Student: The target is a PilT protein domain protein from Geodermatophilaceae: MRVLLDTHALVWAATTPERLGSGADVLADADVRLVSAVSIWELAIKQHLGKLSVGSDVRVWTRRVTSELVLDHLPVTADHAAAVEHLPDVHRDPFDRLLVAQAVAEGAVLLTADDRLTAYGDVVRLVG
The starting antibody Fv, numbered sequentially along each chain, is: VH: EVQLVESGGGLVQPGGSLRLSCAASEFTYDDEAMSWVRQAPGKGLEWVSVIAEGGNIAYADSVKGRFTISRDNSKNTLYLQMNSLRAEDTGVYYCARDKNDTMDYWGQGTLVTVSS VL: DIQMTQSPSSLSASVGDRVTITCQASQDVDYKLNWYQQKPGKAPKLLIFDAAELQTGVPSRFSASGSGTDFTFTISSLQPEDIATYYCHQNYELSYTFGQGTRLEIK

Backbone model:
Amino acid sequence: MRVLLDTHALVWAATTPERLGSGADVLADADVRLVSAVSIWELAIKQHLGKLSVGSDVRVWTRRVTSELVLDHLPVTADHAAAVEHLPDVHRDPFDRLLVAQAVAEGAVLLTADDRLTAYGDVVRLVG
Amino acid sequence: EVQLVESGGGLVQPGGSLRLSCAASEFTYDDEAMSWVRQAPGKGLEWVSVIAEGGNIAYADSVKGRFTISRDNSKNTLYLQMNSLRAEDTGVYYCARDKNDTMDYWGQGTLVTVSS
Amino acid sequence: DIQMTQSPSSLSASVGDRVTITCQASQDVDYKLNWYQQKPGKAPKLLIFDAAELQTGVPSRFSASGSGTDFTFTISSLQPEDIATYYCHQNYELSYTFGQGTRLEIK
Repeated sequence: MRVLLDTHALVWAATTPERLGSGADVLADADVRLVSAVSIWELAIKQHLGKLSVGSDVRVWTRRVTSELVLDHLPVTADHAAAVEHLPDVHRDPFDRLLVAQAVAEGAVLLTADDRLTAYGDVVRLVG
Repeated sequence: EVQLVESGGGLVQPGGSLRLSCAASEFTYDDEAMSWVRQAPGKGLEWVSVIAEGGNIAYADSVKGRFTISRDNSKNTLYLQMNSLRAEDTGVYYCARDKNDTMDYWGQGTLVTVSS
Repeated sequence: DIQMTQSPSSLSASVGDRVTITCQASQDVDYKLNWYQQKPGKAPKLLIFDAAELQTGVPSRFSASGSGTDFTFTISSLQPEDIATYYCHQNYELSYTFGQGTRLEIK
């Protein structure tokens, strides 16, 4: 199973994996664990604004976490970005919409703490 | 479901101190963002303080240096230590869960009255 | 701090009327604008998040739109239970701010 982590799921996996609940087993059993450039971008914005802190430079933190958790980095492609046009109008957050589009395109399940995203269907797995 | 219960309000003289508590049920939220919001009698909502995911803290200018937000994750409890209280701090104090940067669950509030 | 200005500050309307409340931010908050309802003696309740998205369990007569600095909240057909004060709230910054509130009454 291929798994894509949203920003909160990534931070929890790196710092407080018990918060993932059953999602920790899903992550541990995954064949591929993806972290998107979208989540890193969102993390950088939130840390700059003070809404979230990982305690260090985002680039440094990301490299460490990617190594420790054996994550594959997922770039944003033009096909990922274009796919957002065809998503249903569940909500407006562009970071989440792009992550859902990437999950669909990559055949991955998006792990998220945001229960608002479950309206996208089985592509989303709620954690926490 | 999330349930938030505030306590610790009461009558206090100007210059006094109170500590408000907000007990949460149904989840452990080590890094969940939590806010305090107050409402003076007959007035609108005023955000007071937040403890964000990862532990960053912010305060409204009106309370900086006098109020301290904290939490004890082992007790699933949020606190607001209020020092050097003034008459204008009078109001109902709500705690709220700050999920996805929105306050989706609120307690019922605790009344703080600062009066001589 | 980002200042939020609501209009009007109070409003009287009849059951069945369309009610519109506006909120103006002092700077661009993108879509990070939310609406809360507070009935007398009760805690506030989240109605609308991300400028236009209905919170679960909120009736479809409530709607909102806008981005940037100008936002609108609408009740399409006012009901007696909608008597409340309505607040906009920006969550663009960590230091949240609310509008001053709009008190809605039935004629």

Tutor: Every structure and change in binding here is predicted, not measured.

Student: Heavy-chain Glu32 forms a salt bridge with target Arg19, and light-chain Glu93 grazes target Lys51. What does heavy-chain Glu32→Asp / light-chain Glu93→Gly do to affinity?

Tutor: It raises predicted affinity, and this mutant becomes the baseline. Asp32 keeps the bridge, and Gly93 still grazes Lys51. Heavy-chain Asp31 and Lys99 gain bridges to target Arg19 and Asp115 respectively, perhaps outweighing the Lys51 contacts that light-chain Tyr92 and Leu94 lose.

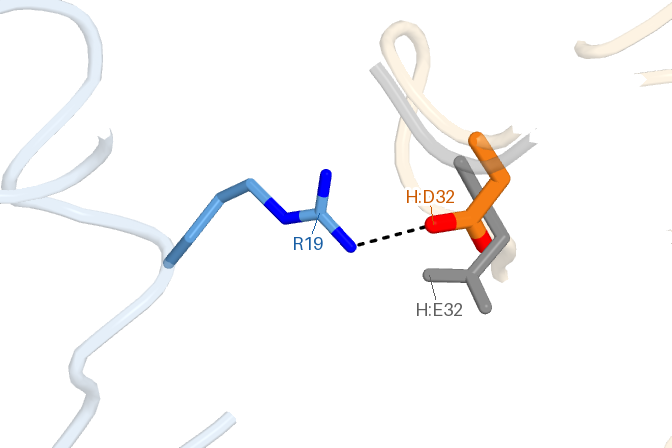
Heavy-chain Glu32→Asp beside target Arg19, with the old side chain gray, the new one orange and target residues blue. Only one of the repeated predictions is pictured each time, with dashes for its possible hydrogen bonds; the text counts only contacts that most of the models share.

Student: Heavy-chain Glu53 hydrogen-bonds to target His8, rests against His8 and Leu52, and pairs backbones with Ser53. Heavy-chain Gly54 brushes that serine, and light-chain Tyr96 brushes target Lys51. Does heavy-chain Glu53→Ile / heavy-chain Gly54→Arg / light-chain Tyr96→Phe raise binding?

Tutor: It doesn't; predicted binding falls sharply. No reliable bound structure emerges, although isoleucine's inability to hydrogen-bond to His8 may contribute.

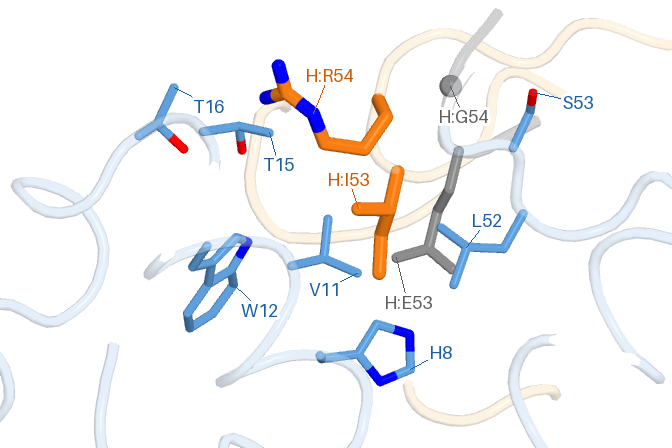
Heavy-chain Glu53→Ile / Gly54→Arg with target His8, Leu52 and Ser53.

Student: Heavy-chain Asp30 has no stable contact. Light-chain Glu53 lies against target His91 and Arg92, bonding to the arginine's backbone and bridging to its charge. How would you label heavy-chain Asp30→Tyr / light-chain Glu53→Asp?

Tutor: Beneficial in the prediction, so both join the baseline. Tyr30 skims target Glu18 and Arg19, while Asp53 keeps everything but the salt bridge. Light-chain Asp50 now meets Arg92, and light-chain Tyr92 and Leu94 regain target Lys51, suggesting a closer fit.

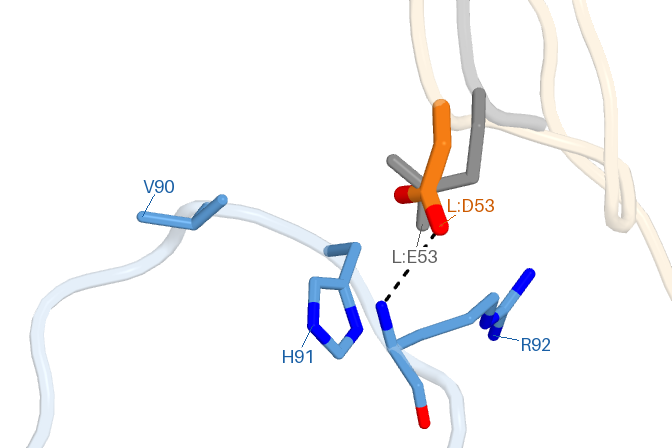
Light-chain Glu53→Asp with target His91 and Arg92.

Student: Heavy-chain Glu53 bonds to target His8, heavy-chain Asn56 bonds to target Gly50's backbone, and light-chain Phe49 leans on target Arg116. Would I regret ordering heavy-chain Glu53→Ile / heavy-chain Asn56→Gly / light-chain Phe49→Tyr?

Tutor: Probably; expected binding gets far worse. The new contacts are uncertain, but removing two hydrogen-bonding side chains from CDR-H2 is a plausible cause.

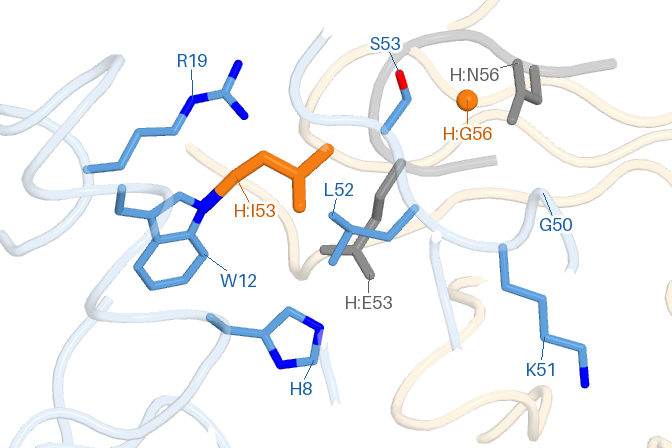
Heavy-chain Glu53→Ile / Asn56→Gly with target His8, Gly50 and Leu52.

Student: Heavy-chain Asp32 pairs with target Arg19, heavy-chain Gly54 grazes target Ser53, and light-chain Asp53 holds target His91 and Arg92. What does heavy-chain Asp32→Tyr / heavy-chain Gly54→Ser / light-chain Asp53→Glu do to affinity?

Tutor: It greatly lowers computed affinity. There is no dependable model of this complex, but tyrosine lacks the charge that pairs with Arg19, which may matter.

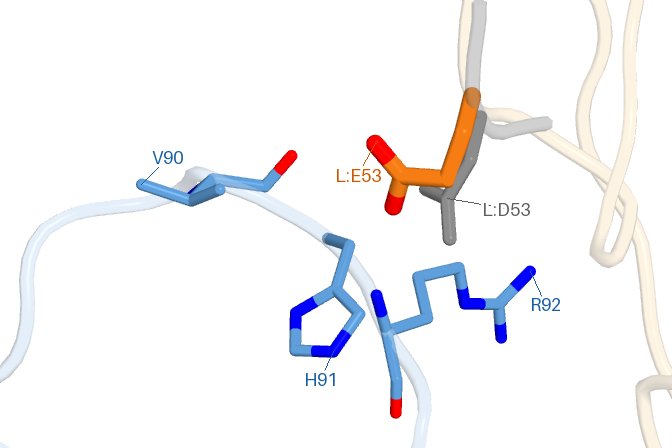
Light-chain Asp53→Glu with target Val90, His91 and Arg92.

Student: Heavy-chain Glu53 engages target His8, Leu52 and Ser53, while light-chain Tyr92's backbone bonds to target Lys51. Say whether heavy-chain Glu53→Phe / light-chain Tyr92→Asp raises binding.

Tutor: It doesn't; modelled binding is much weaker. Phe53 keeps the backbone pairing and touches target Val11, Leu52 and Ser53, but loses His8. Asp92 only grazes Lys51, and light-chain Leu94 leaves target Gly50 and Lys51. Hydrophobic contact apparently cannot offset these losses.

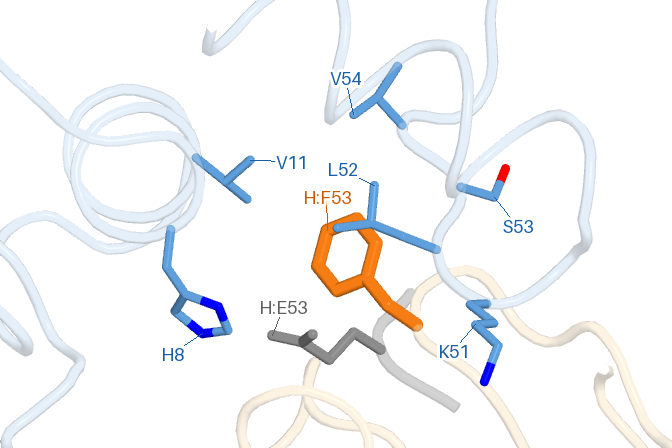
Heavy-chain Glu53→Phe with target His8, Val11, Leu52 and Ser53.

Student: Heavy-chain Gly54 hardly reaches target Ser53. Light-chain Asp50 contacts target Arg92, including a backbone hydrogen bond, near the like-charged Asp93. Is heavy-chain Gly54→Tyr / light-chain Asp50→Ser beneficial, detrimental or neutral?

Tutor: Strongly detrimental, by prediction. Tyr54 reaches target Val11 and Leu52 and hydrogen-bonds to Thr15, but heavy-chain Glu53 loses its His8 packing and Ser53 backbone bond. Ser50 scarcely meets Arg92. The new contacts seem to cost more valuable ones.

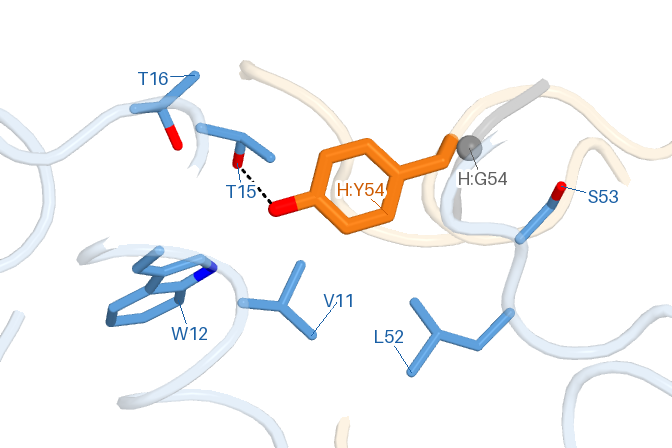
Heavy-chain Gly54→Tyr with target Val11, Thr15 and Leu52.

Student: Heavy-chain Tyr29, Gly54 and Asn56 touch target Arg19, Ser53 and Gly50 respectively. Would I regret heavy-chain Tyr29→Gln / Gly54→His / Asn56→Tyr?

Tutor: Probably; predicted binding drops steeply. The antibody cannot be placed confidently, so crowding of CDR-H2 by two new rings is only a guess.

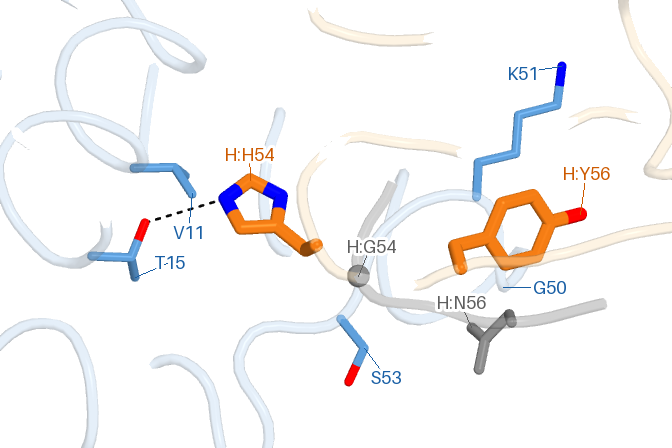
Heavy-chain Gly54→His / Asn56→Tyr with target Gly50, Lys51 and Ser53.

Student: Heavy-chain Asp101 bridges to target Lys51, which light-chain Gly93's backbone also bonds to. Light-chain Asp53 holds target His91 and Arg92. How does heavy-chain Asp101→Val / light-chain Asp53→Glu / light-chain Gly93→Ile affect affinity?

Tutor: It lowers expected affinity severely. The bound arrangement is unresolved, but valine removes a countercharge for Lys51, a likely contributor.

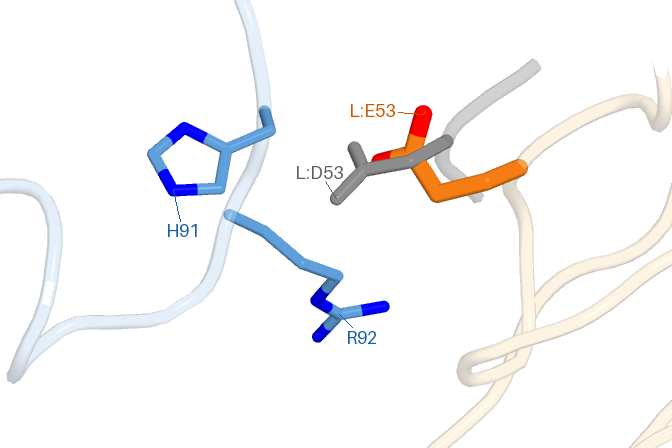
Light-chain Asp53→Glu with target His91 and Arg92.

Student: Heavy-chain Ala52 sits against target Lys51, and light-chain Asp50 against target Arg92. Does heavy-chain Ala52→Pro / light-chain Asp50→Tyr raise binding?

Tutor: No, computed binding is far lower. Proline might distort CDR-H2, or tyrosine might crowd Arg92, but no trustworthy structure settles it.

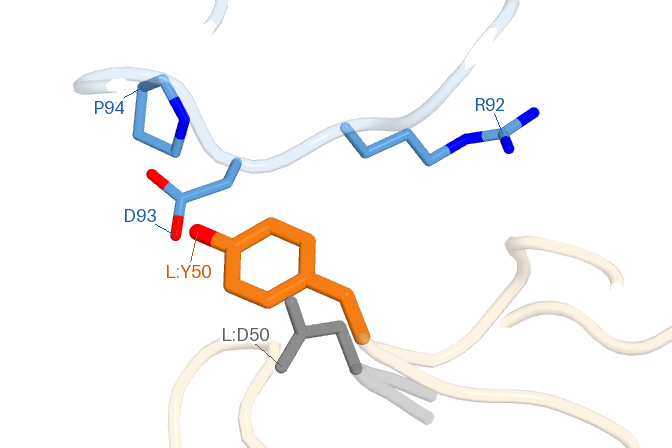
Light-chain Asp50→Tyr with target Arg92, Asp93 and Pro94.

Student: Heavy-chain Asp31 now only brushes target Arg19, and heavy-chain Asn56 bonds to target Gly50's backbone. Which label fits heavy-chain Asp31→Asn / Asn56→Ser?

Tutor: Detrimental, as modelled. Asn31 skims target Thr16 and Arg19. Ser56 still touches Gly50 but lacks the hydrogen bond, probably because serine is too short.

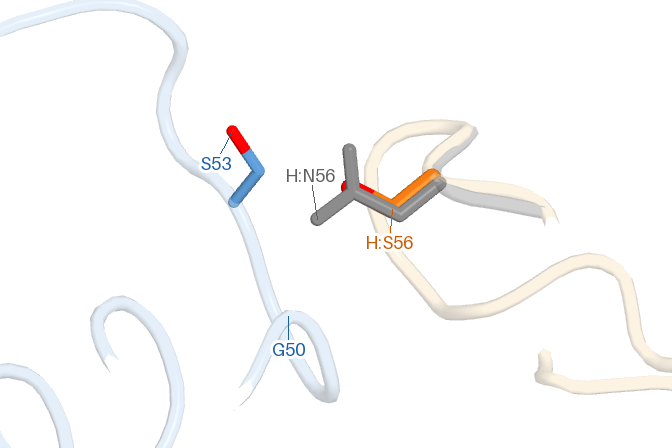
Heavy-chain Asn56→Ser with target Gly50 and Ser53.

Student: Heavy-chain Asp32 bridges to target Arg19, and light-chain Asp53 engages target His91 and Arg92. Is heavy-chain Asp32→Pro / light-chain Asp53→Glu an order I'd regret?

Tutor: Probably; predicted binding gets worse. Pro32 makes no lasting contact, light-chain Glu53 retains only His91, and heavy-chain Thr102 loses its bond to target Arg116. A looser hold on all three arginines could explain it.

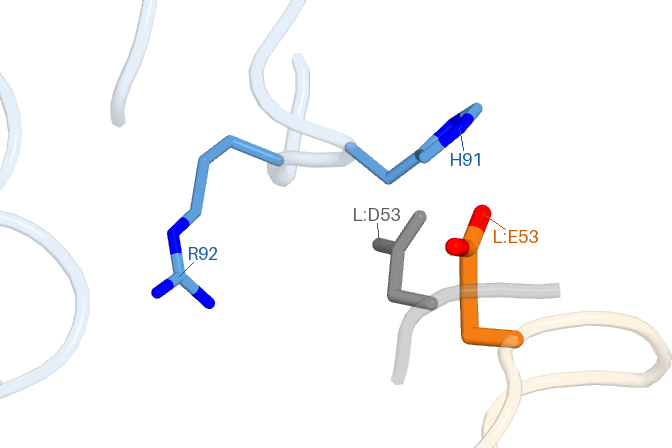
Light-chain Asp53→Glu beside target His91 and Arg92.

Student: Heavy-chain Asp101 and light-chain Tyr92 hold target Lys51, while light-chain Asp50 meets target Arg92. What does heavy-chain Asp101→Ala / light-chain Asp50→Asn / light-chain Tyr92→Ser do to affinity?

Tutor: It lowers modelled affinity a great deal. Ala101 loses the salt bridge, Ser92 only grazes target Leu49 and Lys51, and Asn50 merely skims target Arg92 and Asp93. Any relief of repulsion from Asp93 appears outweighed.

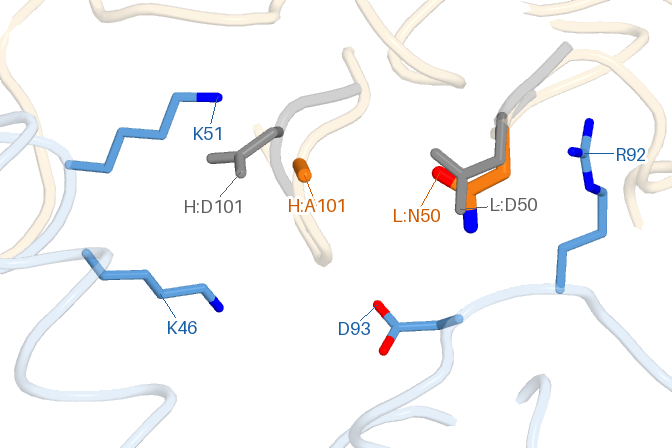
Heavy-chain Asp101→Ala / light-chain Asp50→Asn with target Lys51, Arg92 and Asp93.

Student: Target Lys51 has a salt bridge from heavy-chain Asp101 and a backbone bond from light-chain Asn91. Light-chain Tyr96 has no consistent contact. Say whether heavy-chain Asp101→Glu / light-chain Asn91→Gln / light-chain Tyr96→Ser raises binding.

Tutor: It does in the prediction, and this mutant becomes the baseline. Glu101 and Gln91 preserve both interactions, although light-chain Gln55 and Leu94 lose target contacts. The longer acid may reach Lys51 more comfortably, but the contacts neither explain the gain nor single out one substitution.

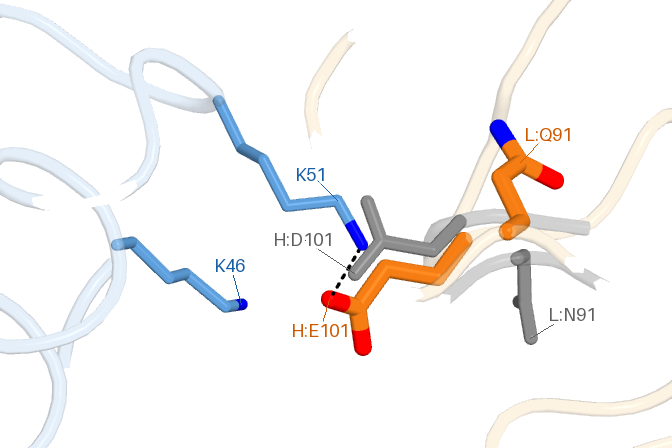
Heavy-chain Asp101→Glu / light-chain Asn91→Gln with target Lys46 and Lys51.

Student: Heavy-chain Tyr29 now lacks a stable contact, and light-chain Asp50 touches target Arg92 near Asp93. Choose a label for heavy-chain Tyr29→Phe / light-chain Asp50→Glu.

Tutor: Neutral; predicted binding is about the same, so the baseline stays. Phe29 is likewise unengaged. Glu50 trades Arg92 for packing and a hydrogen bond to Asp93's backbone, with the like charges still close, apparently an even exchange.

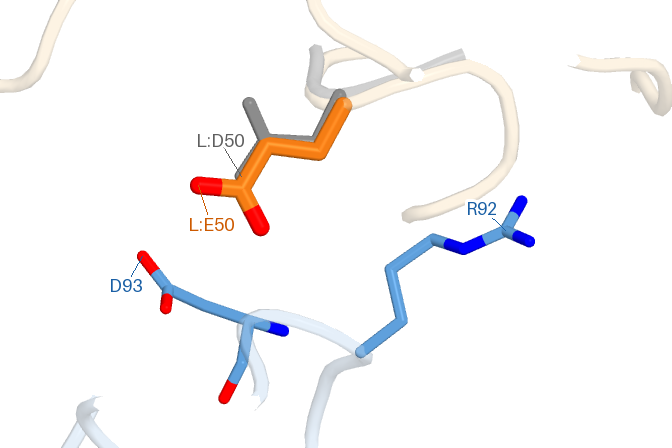
Light-chain Asp50→Glu with target Arg92 and Asp93.

Student: Heavy-chain Asn100 touches and hydrogen-bonds to target Asp114, and light-chain Asp50 rests on target Arg92. Would I regret heavy-chain Asn100→Tyr / light-chain Asp50→Glu?

Tutor: Probably; computed binding weakens. Tyr100 spreads across target His8, Ala113, Asp114 and Arg116, bonding to the backbones of Ala113 and Asp114, while Glu50 stays on Arg92. Since Glu50 is tolerated in the previous mutant, losing asparagine's bond to Asp114 is the likelier cause.

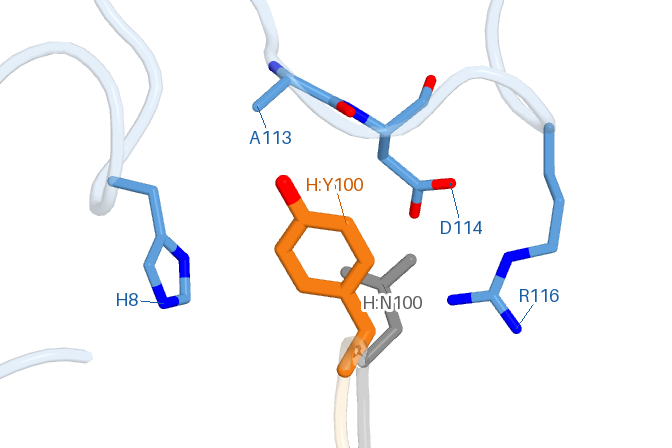
Heavy-chain Asn100→Tyr with target His8, Ala113, Asp114 and Arg116.

Student: Which design comes out best?

Tutor: The current baseline, predicted to bind far better than the start, with a confidently modelled interface. It carries heavy-chain Asp30→Tyr / Glu32→Asp / Asp101→Glu and light-chain Glu53→Asp / Asn91→Gln / Glu93→Gly / Tyr96→Ser.
Its sequence is: VH: EVQLVESGGGLVQPGGSLRLSCAASEFTYYDDAMSWVRQAPGKGLEWVSVIAEGGNIAYADSVKGRFTISRDNSKNTLYLQMNSLRAEDTGVYYCARDKNETMDYWGQGTLVTVSS VL: DIQMTQSPSSLSASVGDRVTITCQASQDVDYKLNWYQQKPGKAPKLLIFDAADLQTGVPSRFSASGSGTDFTFTISSLQPEDIATYYCHQQYGLSSTFGQGTRLEIK

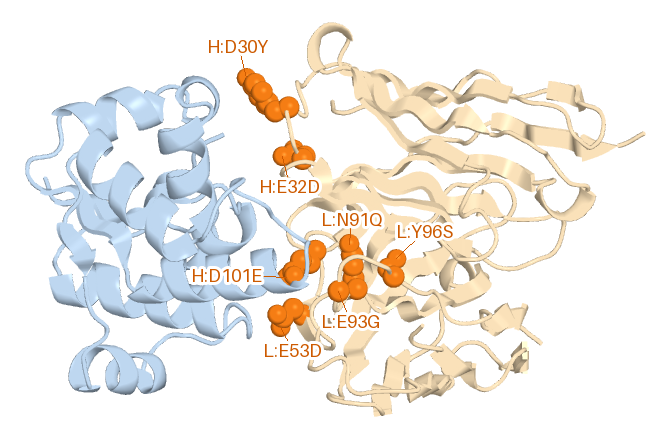
The final complex, with the target pale blue, the binder pale orange and side chains that differ from the start as orange spheres.

Student: What does this target want from a binder?

Tutor: The predictions favor acids facing its basic residues: heavy-chain Asp32 at target Arg19, heavy-chain Glu101 at target Lys51, and the short light-chain Asp53 at target His91 and Arg92. The backbones of light-chain residues 91 and 92 also hold Lys51, and light-chain position 50 appears to accept either acid.

They also favor keeping specific hydrogen bonds, from heavy-chain Glu53, Asn56, Asn100 and Thr102 to target His8, Gly50, Asp114 and Arg116 respectively, along with the small heavy-chain Ala52 and Gly54. They disfavor removing those acids or trading polar and small residues for bulky ones, even when that adds contacts. Because every mutant combines substitutions, each single-position preference remains an inference.